# An Antibody Fv Against an XRE-Family Helix-Turn-Helix Domain

The starting design is an antibody Fv set against helices and loops of an XRE-family helix-turn-helix domain, from a Bacteroidota DNA-binding transcriptional regulator.

Target: MSSLSNDDIELRNQITQRLIDLRKSTGLNQSDFAKLHDIDRQQVNRWESFESERGVTIYTIKKVCTLLRITLQDFFNDPLFK

Starting design: VH: QVQLQESGPGLVKPSETLSLTCTVSGFSDALTQDHWVRQAPGKGLEWLGVIYEGEMTFYNTPFTSRLTISVDTSKNQFSLKLSSVTAADTAVYYCARGSADLRYHWGQGTLVTVSS VL: EIVLTQSPDFQSVTPKEKVTITCRASQSISKALHWYQQKPDQSPKLLIKHASQLLSGIPSRFSGSGSGTDFTLTINSLEAEDAATYYCQQYDSHPLTFGQGTKLEIK

Backbone model:
């Protein structure tokens, strides 16, 4: 398994930041967000960690979009990805 | 397009309960957060509280003992009840609905006067 | 509770001039800040979300910047219709809070 390139690391961090921004847009902290969606708080914490070597998968991104009732297109429609 | 309209009595007597309803029209399929905000005459905006998906509520600290926000999904409405009102509760009351990705819609506001 | 302090409280401004309004948070809120415009007898209107993202239909003379604790709303060439009260609002944590407002008048 090769390490991420600098461009890949930048994308990983942009995705993590978008996940944080979207959760914060609900006004809920990680614990309350997890409670509302009946998921483990540590799972939310892992999604939002900049310490993750590989970040989240596209499938995890889609799962979060489903919880928020937004599309995958909506997720990437942000200045972070320009 | 989503539209919000506040309704309720414009005059409430001291010590009684102020009761307002926000009726939401138009289609929305996003995660909802339903807010009440007020503005005393000539003053700034004051956030009162929110209800998320009709289930989870948070109230601003001064109002935790007096404020109830609730939802009637069958009527597409959410409501505010503020008990034990005084003249300090005279304000324009706004309802607002937010969704994920910060799409917000505000009602036009309704003045509630607390007076004998 | 996160306190937002706006500056100035009031400003009388000549048309076509650049106006800068600041909002300072009592603790870091990242970019979780909105700017609203409110005209007399109207509900607040969201101008800028997430510190810097201009809403559709808002004139490009409006811009926002900042992150952390210090935020700025800029009106590049003021027009008469921009006379209003401007509020910042944070959504980083409950309770949601507003700045005290900045009233702009046209000379």
């Amino acid at each position: 398994m090769s390490s991420l390139s600098n461009d890949d690391i930048e994308l990983r961090n942009q995705i993590t930041q978008r996940l944080i921004d979207l959760r914060k847009s609900t006004g809920l902290n990680q614990s309350d967000f997890a409670k509302l969606h009946d998921i483990d708080r540590q799972q939310v914490n892992r999604w939002e960690s900049f310490e993750s070597e590989r970040g989240v998968t596209i499938y995890t991104i889609k799962k979060v979009c489903t919880l928020l009732r937004i599309t995958l297109q909506d997720f990437f429609n942000d200045p972070l990805f320009k | 397009q989503v539209q919000l309209q506040e309704s309720g009595p414009g005059l409430v007597k001291p010590s009684e309960t102020l009761s307002l309803t926000c009726t939401v029209s138009g289609f929305s399929d996003a995660l909802t957060q339903d807010h009440w905000v007020r503005q005393a005459p000539g003053k700034g905006l004051e956030w009162l509280g929110v209800i998320y998906e009709g289930e989870m509520t948070f109230y601003n600290t001064p109002f935790t003992s007096r404020l109830t926000i609730s939802v009637d999904t069958s009527k597409n409405q959410f409501s505010l009840k503020l008990s034990s009102v005084t003249a300090a509760d005279t304000a324009v009351y706004y309802c607002a609905r937010g969704s994920a990705d910060l799409r917000y819609h505000w009602g036009q506001g309704t003045l509630v006067t607390v007076s004998s | 509770e996160i306190v937002l302090t706006q500056s100035p409280d009031f400003q009388s401004v000549t048309p076509k001039e650049k106006v800068t309004i600041t909002c300072r948070a009592s603790q870091s809120i990242s970019k979780a800040l909105h700017w609203y415009q409110q005209k007399p007898d109207q509900s607040p209107k969201l101008l800028i979300k997430h510190a810097s993202q201009l809403l559709s239909g808002i004139p490009s003379r409006f811009s926002g910047s900042g992150s952390g604790t210090d935020f700025t709303l800029t009106i590049n060439s003021l027009e008469a219709e921009d006379a209003a009260t401007y509020y910042c609002q944070q959504y980083d944590s409950h309770p949601l809070t507003f700045g005290q407002g900045t009233k702009l008048e046209i000379k």

Every verdict on binding here, like every structure, is computed rather than measured. Numbering runs sequentially along each chain, not by an antibody scheme.

The Fv centres on target Lys24 to Leu28, where VH Gln33, VH Tyr52 and VL His94 hydrogen-bond to the backbone. VH also reaches target Arg18, Leu36, Leu68 and Arg69, while VL extends to target Asp21 and Pro79. Each variant is built on, and compared with, the best design so far: the incumbent.

## 1. VH Met56 to Tyr

If VH Met56 becomes Tyr, does binding go down?

Prediction: Yes, modelled binding drops sharply. In CDR-H2, methionine lies against target Asp32, Lys35 and Leu36. Tyrosine yields no reliable pose, perhaps because a rigid ring cannot follow this surface as a flexible chain does.

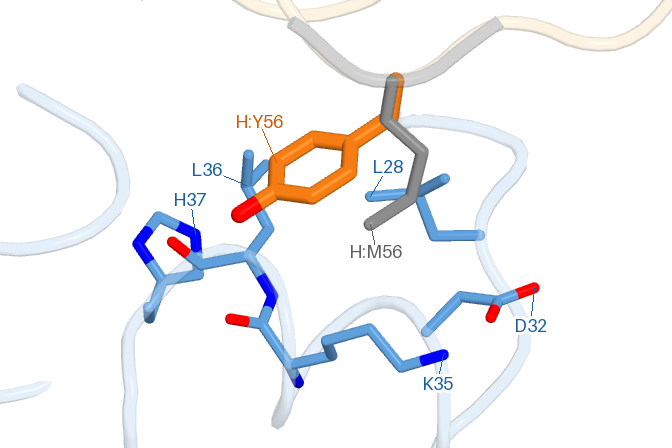
VH Met56 (gray) to Tyr (orange), overlaid on the earlier design's pose, with target Asp32, Lys35 and Leu36 in blue. Dashes in these pictures mark polar contacts in a single prediction; the description keeps to bonds found in a majority of the models.

## 2. VH Met56 to Phe

Does changing VH Met56 to Phe tend to improve or spoil binding?

Prediction: It is expected to spoil it badly. The complex again cannot be placed with confidence, so tyrosine's hydroxyl is unlikely to be the sole problem.

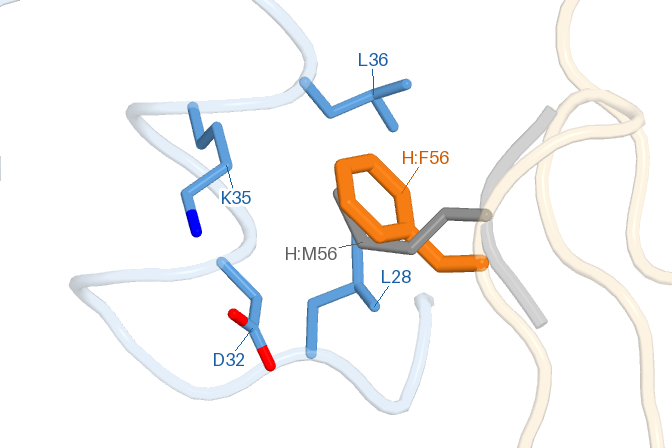
VH Met56 to Phe, beside target Asp32, Lys35 and Leu36.

## 3. VH Met56 to Trp

Does the VH Met56 to Trp variant gain or lose affinity?

Prediction: It loses much of its predicted affinity. With no dependable pose for any of the three aromatics, methionine's site appears intolerant of bulky rings.

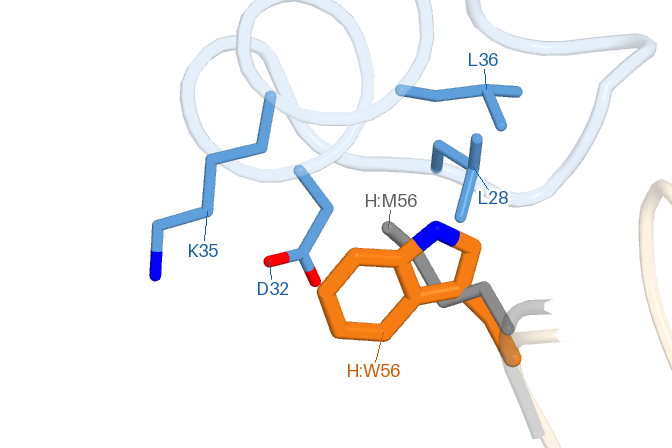
VH Met56 to Trp, near target Asp32, Lys35 and Leu36.

## 4. VH Tyr52 to Trp

If Trp replaces VH Tyr52, does binding fall?

Prediction: Yes, computed binding falls steeply. This CDR-H2 tyrosine hydrogen-bonds to the backbone of target Thr26 and covers Thr26 through Leu28. Tryptophan gives no trustworthy pose, plausibly because it is larger and lacks the hydroxyl.

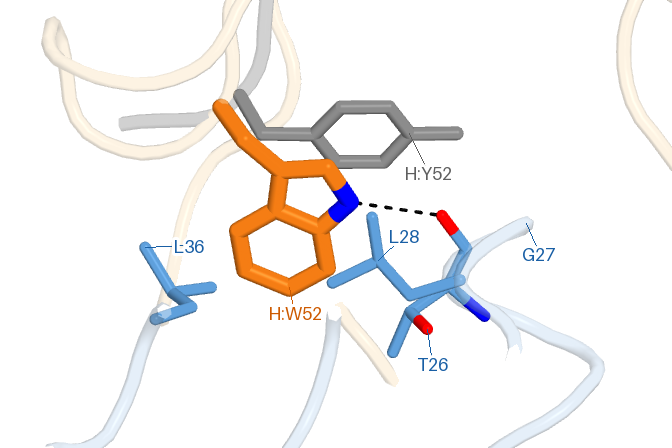
VH Tyr52 to Trp, with target Thr26, Gly27 and Leu28.

## 5. VL Tyr91 to Glu

Is changing VL Tyr91 to Glu likely to help or harm binding?

Prediction: It is predicted to harm it greatly. The CDR-L3 tyrosine rests on target Lys24 and Ser25, whereas glutamate leaves the pose uncertain. A charge complementary to lysine apparently cannot replace the ring's packing.

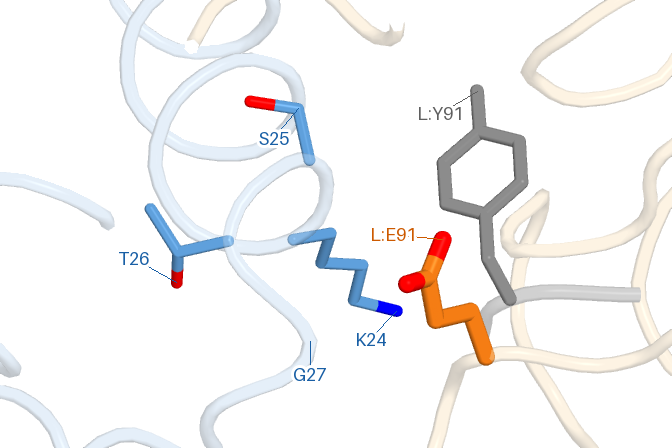
VL Tyr91 to Glu, beside target Lys24 and Ser25.

## 6. VH Leu102 to Arg

Is affinity gained or lost when VH Leu102 becomes Arg?

Prediction: Modelled affinity is far lower. Arginine keeps leucine's contact with target Ser25 and adds a hydrogen bond to its backbone, so the contacts do not explain the loss. Partly burying a charge may be the cost.

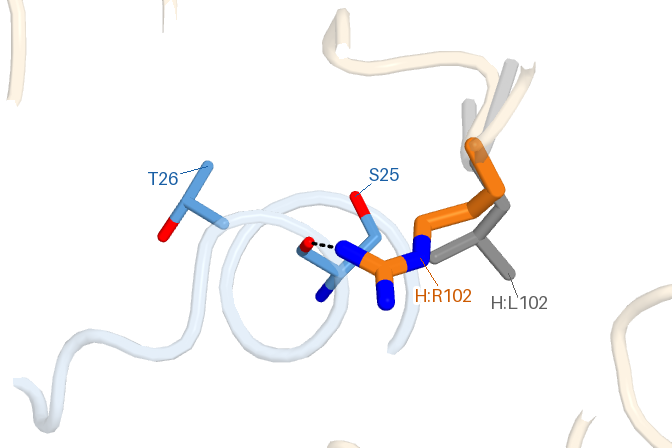
VH Leu102 to Arg, near target Ser25 and Thr26.

## 7. VL Asp92 to Glu

Does binding go down on changing VL Asp92 to Glu?

Prediction: No, predicted binding holds about steady. Both acids form a salt bridge with target Lys24, whose flexibility probably accommodates either length. The incumbent keeps aspartate.

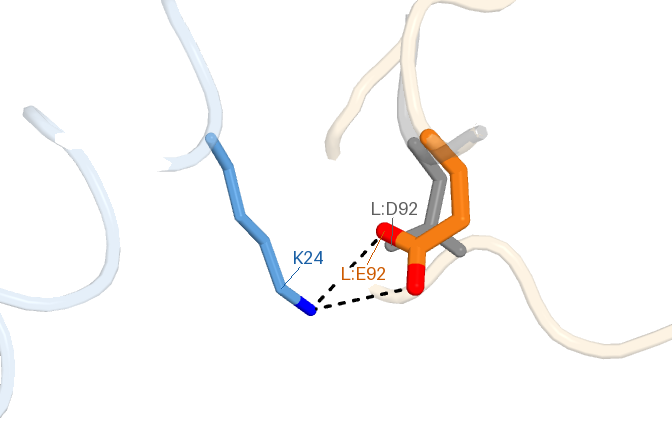
VL Asp92 to Glu, with target Lys24.

## 8. VH Asp101 to Gly

Would changing VH Asp101 to Gly improve or spoil binding?

Prediction: It severely spoils computed binding. This CDR-H3 aspartate makes a salt bridge with target Arg18, and glycine gives no convincing pose. Losing the side chain or loosening the loop could be responsible, so the result does not single out charge.

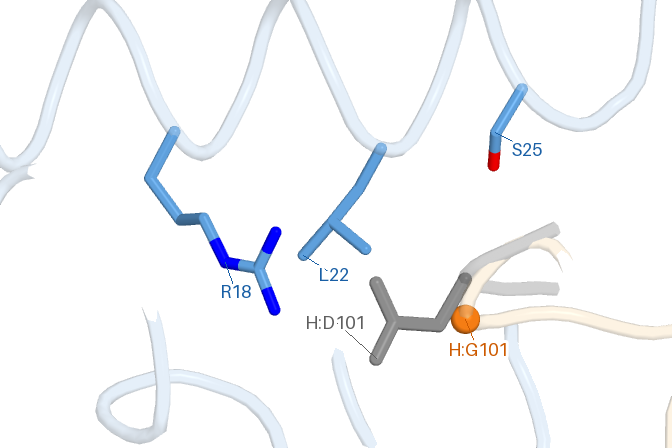
VH Asp101 to Gly, near target Arg18, Leu22 and Ser25.

## 9. VL His94 to Asp

Does the VL His94 to Asp variant gain or lose affinity?

Prediction: It is expected to lose heavily. Histidine hydrogen-bonds to the backbone of target Gly27, while the variant has no reliable placement. Aspartate may fail as a donor there, or be repelled by nearby target Asp32.

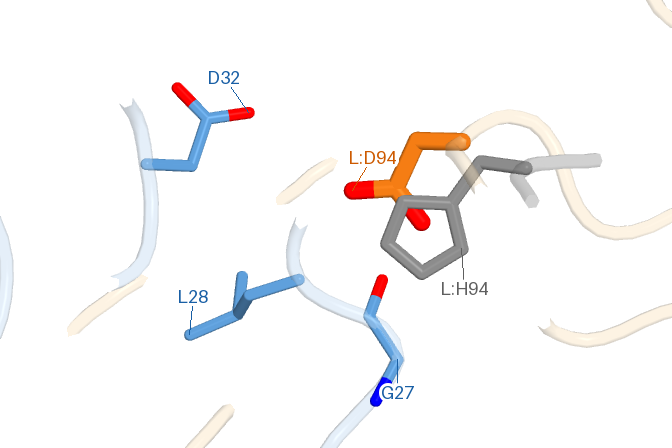
VL His94 to Asp, beside target Gly27, Leu28 and Asp32.

## 10. VH Leu31 to Asn

If VH Leu31 becomes Asn, does binding drop?

Prediction: Yes, modelled binding drops. In CDR-H1, leucine touches target Thr26 and Leu68. Asparagine stays against Leu68 and hydrogen-bonds to its backbone, and VH Ala30 gains contact with target Arg69, but the Thr26 contact goes. Nonpolar packing seems worth more here.

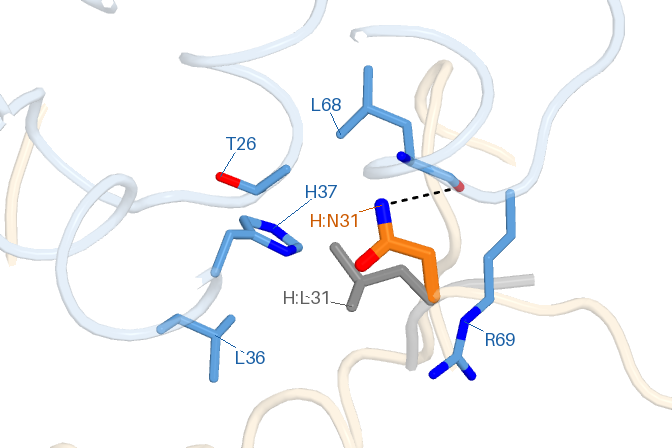
VH Leu31 to Asn, with target Thr26, Leu68 and Arg69.

## 11. VH Asp101 to Leu

Does changing VH Asp101 to Leu tend to help or harm binding?

Prediction: It greatly improves predicted binding, and this variant becomes the incumbent. Leucine trades the salt bridge with target Arg18 for packing against target Ile70 and Asp74, while VH Tyr52 loses touch with target Gly27. Read alongside glycine, this suggests that nonpolar bulk matters more here than charge.

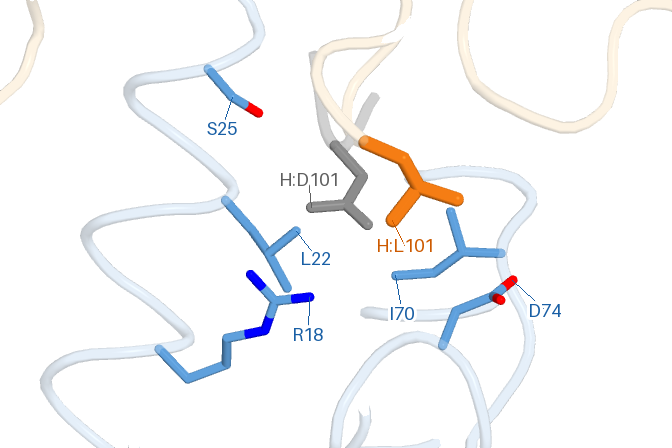
VH Asp101 to Leu, among target Arg18, Ile70 and Asp74.

## 12. VH Ala30 to Ser

Is affinity gained or lost when VH Ala30 becomes Ser?

Prediction: Neither; computed affinity is essentially unchanged. Both residues only graze target Leu68, Arg69 and Ile70, probably leaving a hydroxyl little to do. Alanine stays.

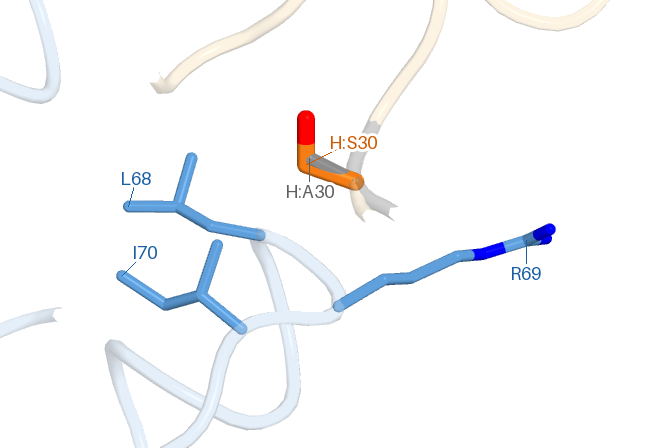
VH Ala30 to Ser, near target Leu68, Arg69 and Ile70.

## 13. VH Ala100 to Leu

If Leu replaces VH Ala100, does binding go down?

Prediction: Yes, predicted binding plunges. Alanine sits against target Leu68, and its backbone hydrogen-bonds to target Ser25. Leucine keeps both contacts and reaches target Leu22 and Ile70, but the backbone hydrogen bond between VH Leu31 and target Leu68 disappears. The added bulk may wedge CDR-H1 away.

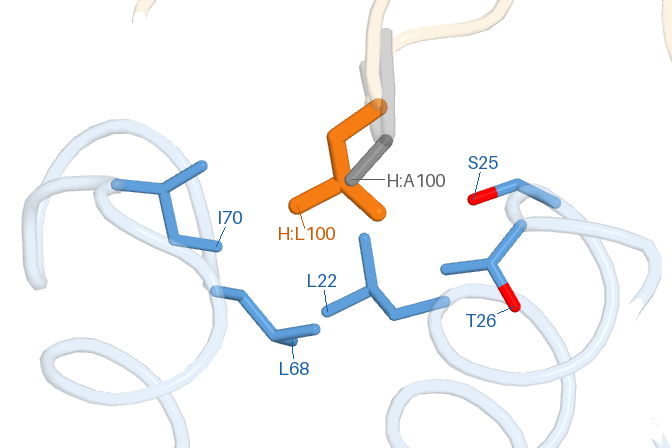
VH Ala100 to Leu, among target Leu22, Ser25, Leu68 and Ile70.

## 14. VH Ser99 to Asp

Would changing VH Ser99 to Asp improve or spoil binding?

Prediction: It is expected to improve it, and the change joins VH Leu101 in the incumbent. Either residue merely brushes target Ser25, so the contacts offer no explanation. An effect on CDR-H3 shape or overall charge is possible.

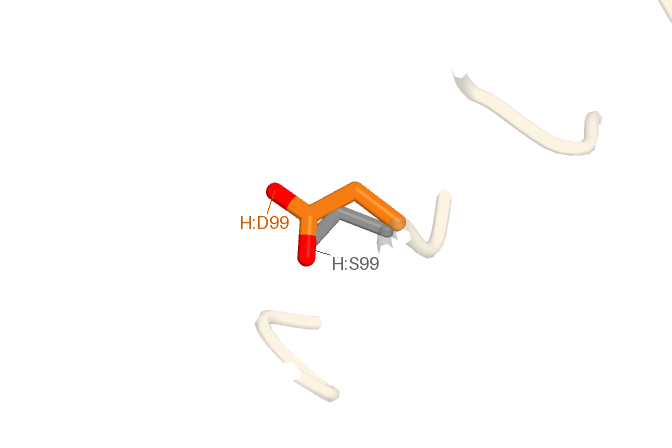
VH Ser99 to Asp, with no target residue close enough to draw.

## 15. VH Leu31 to Phe

Does the VH Leu31 to Phe variant gain or lose affinity?

Prediction: Neither; modelled affinity is about the same, so leucine stays. Phenylalanine still touches target Leu68 and spreads onto Thr26, Leu36 and His37, but loses the backbone hydrogen bond with Leu68. Among other shifts, VH Ala30 gains a hydrogen bond to target Arg69, while VH Tyr52 leaves target Leu36. Gains and losses seem to cancel.

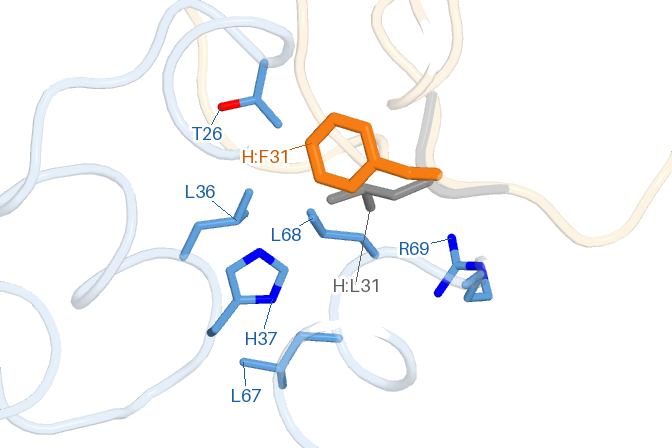
VH Leu31 to Phe, with target Thr26, Leu36, His37 and Leu68.

## 16. VL Ala32 to Tyr

If VL Ala32 becomes Tyr, does binding fall?

Prediction: No, computed binding rises, and the change is kept. This CDR-L1 alanine makes no lasting contact, whereas tyrosine hydrogen-bonds to target Asp21 and lies against Asp21 and Lys24. VL His50 gives up its Asp21 contacts, and VL Asp92 adds a backbone hydrogen bond to target Lys24. The ring likely fills unused space.

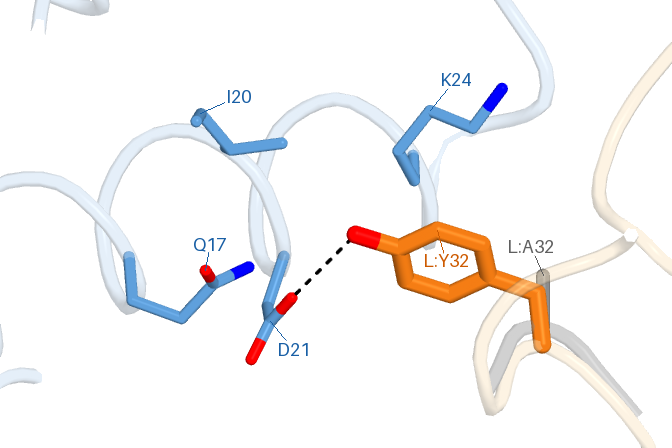
VL Ala32 to Tyr, beside target Asp21 and Lys24.

## What this target wants from a binder

The best design carries VH Ser99 to Asp, VH Asp101 to Leu and VL Ala32 to Tyr, and is predicted to bind far better than the start.

Final design: VH: QVQLQESGPGLVKPSETLSLTCTVSGFSDALTQDHWVRQAPGKGLEWLGVIYEGEMTFYNTPFTSRLTISVDTSKNQFSLKLSSVTAADTAVYYCARGDALLRYHWGQGTLVTVSS VL: EIVLTQSPDFQSVTPKEKVTITCRASQSISKYLHWYQQKPDQSPKLLIKHASQLLSGIPSRFSGSGSGTDFTLTINSLEAEDAATYYCQQYDSHPLTFGQGTKLEIK

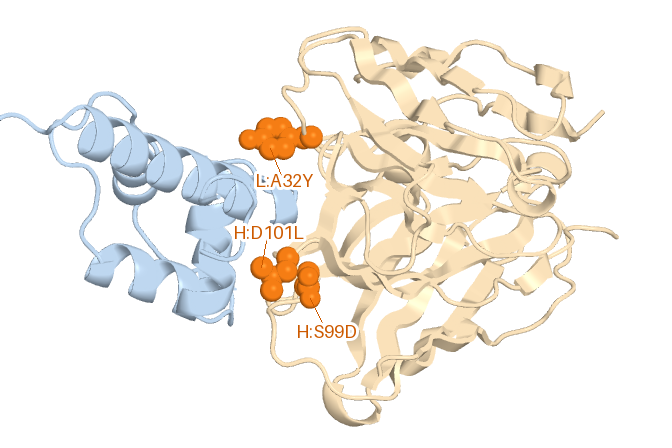
The final complex, with the target pale blue, the binder pale orange and the changed side chains as orange spheres.

The predictions favor a binder that holds the backbone of target Ser25 to Gly27 through hydrogen bonds from VH Gln33, VH Tyr52 and VL His94. Around target Asp21 and Lys24, they favor tyrosines at VL 32 and 91, with either acid at VL 92. Toward target Leu68 and Ile70, they favor leucine at VH 101, a small alanine at VH 100, and leucine or phenylalanine at VH 31. Aspartate is preferred at VH 99 despite scant contact.

They argue against aromatic rings in place of flexible VH Met56, extra bulk at VH 52 or 100, glycine at VH 101 and asparagine at VH 31. They also disfavor new charges close to the central target segment: arginine for VH Leu102, glutamate for VL Tyr91 and aspartate for VL His94.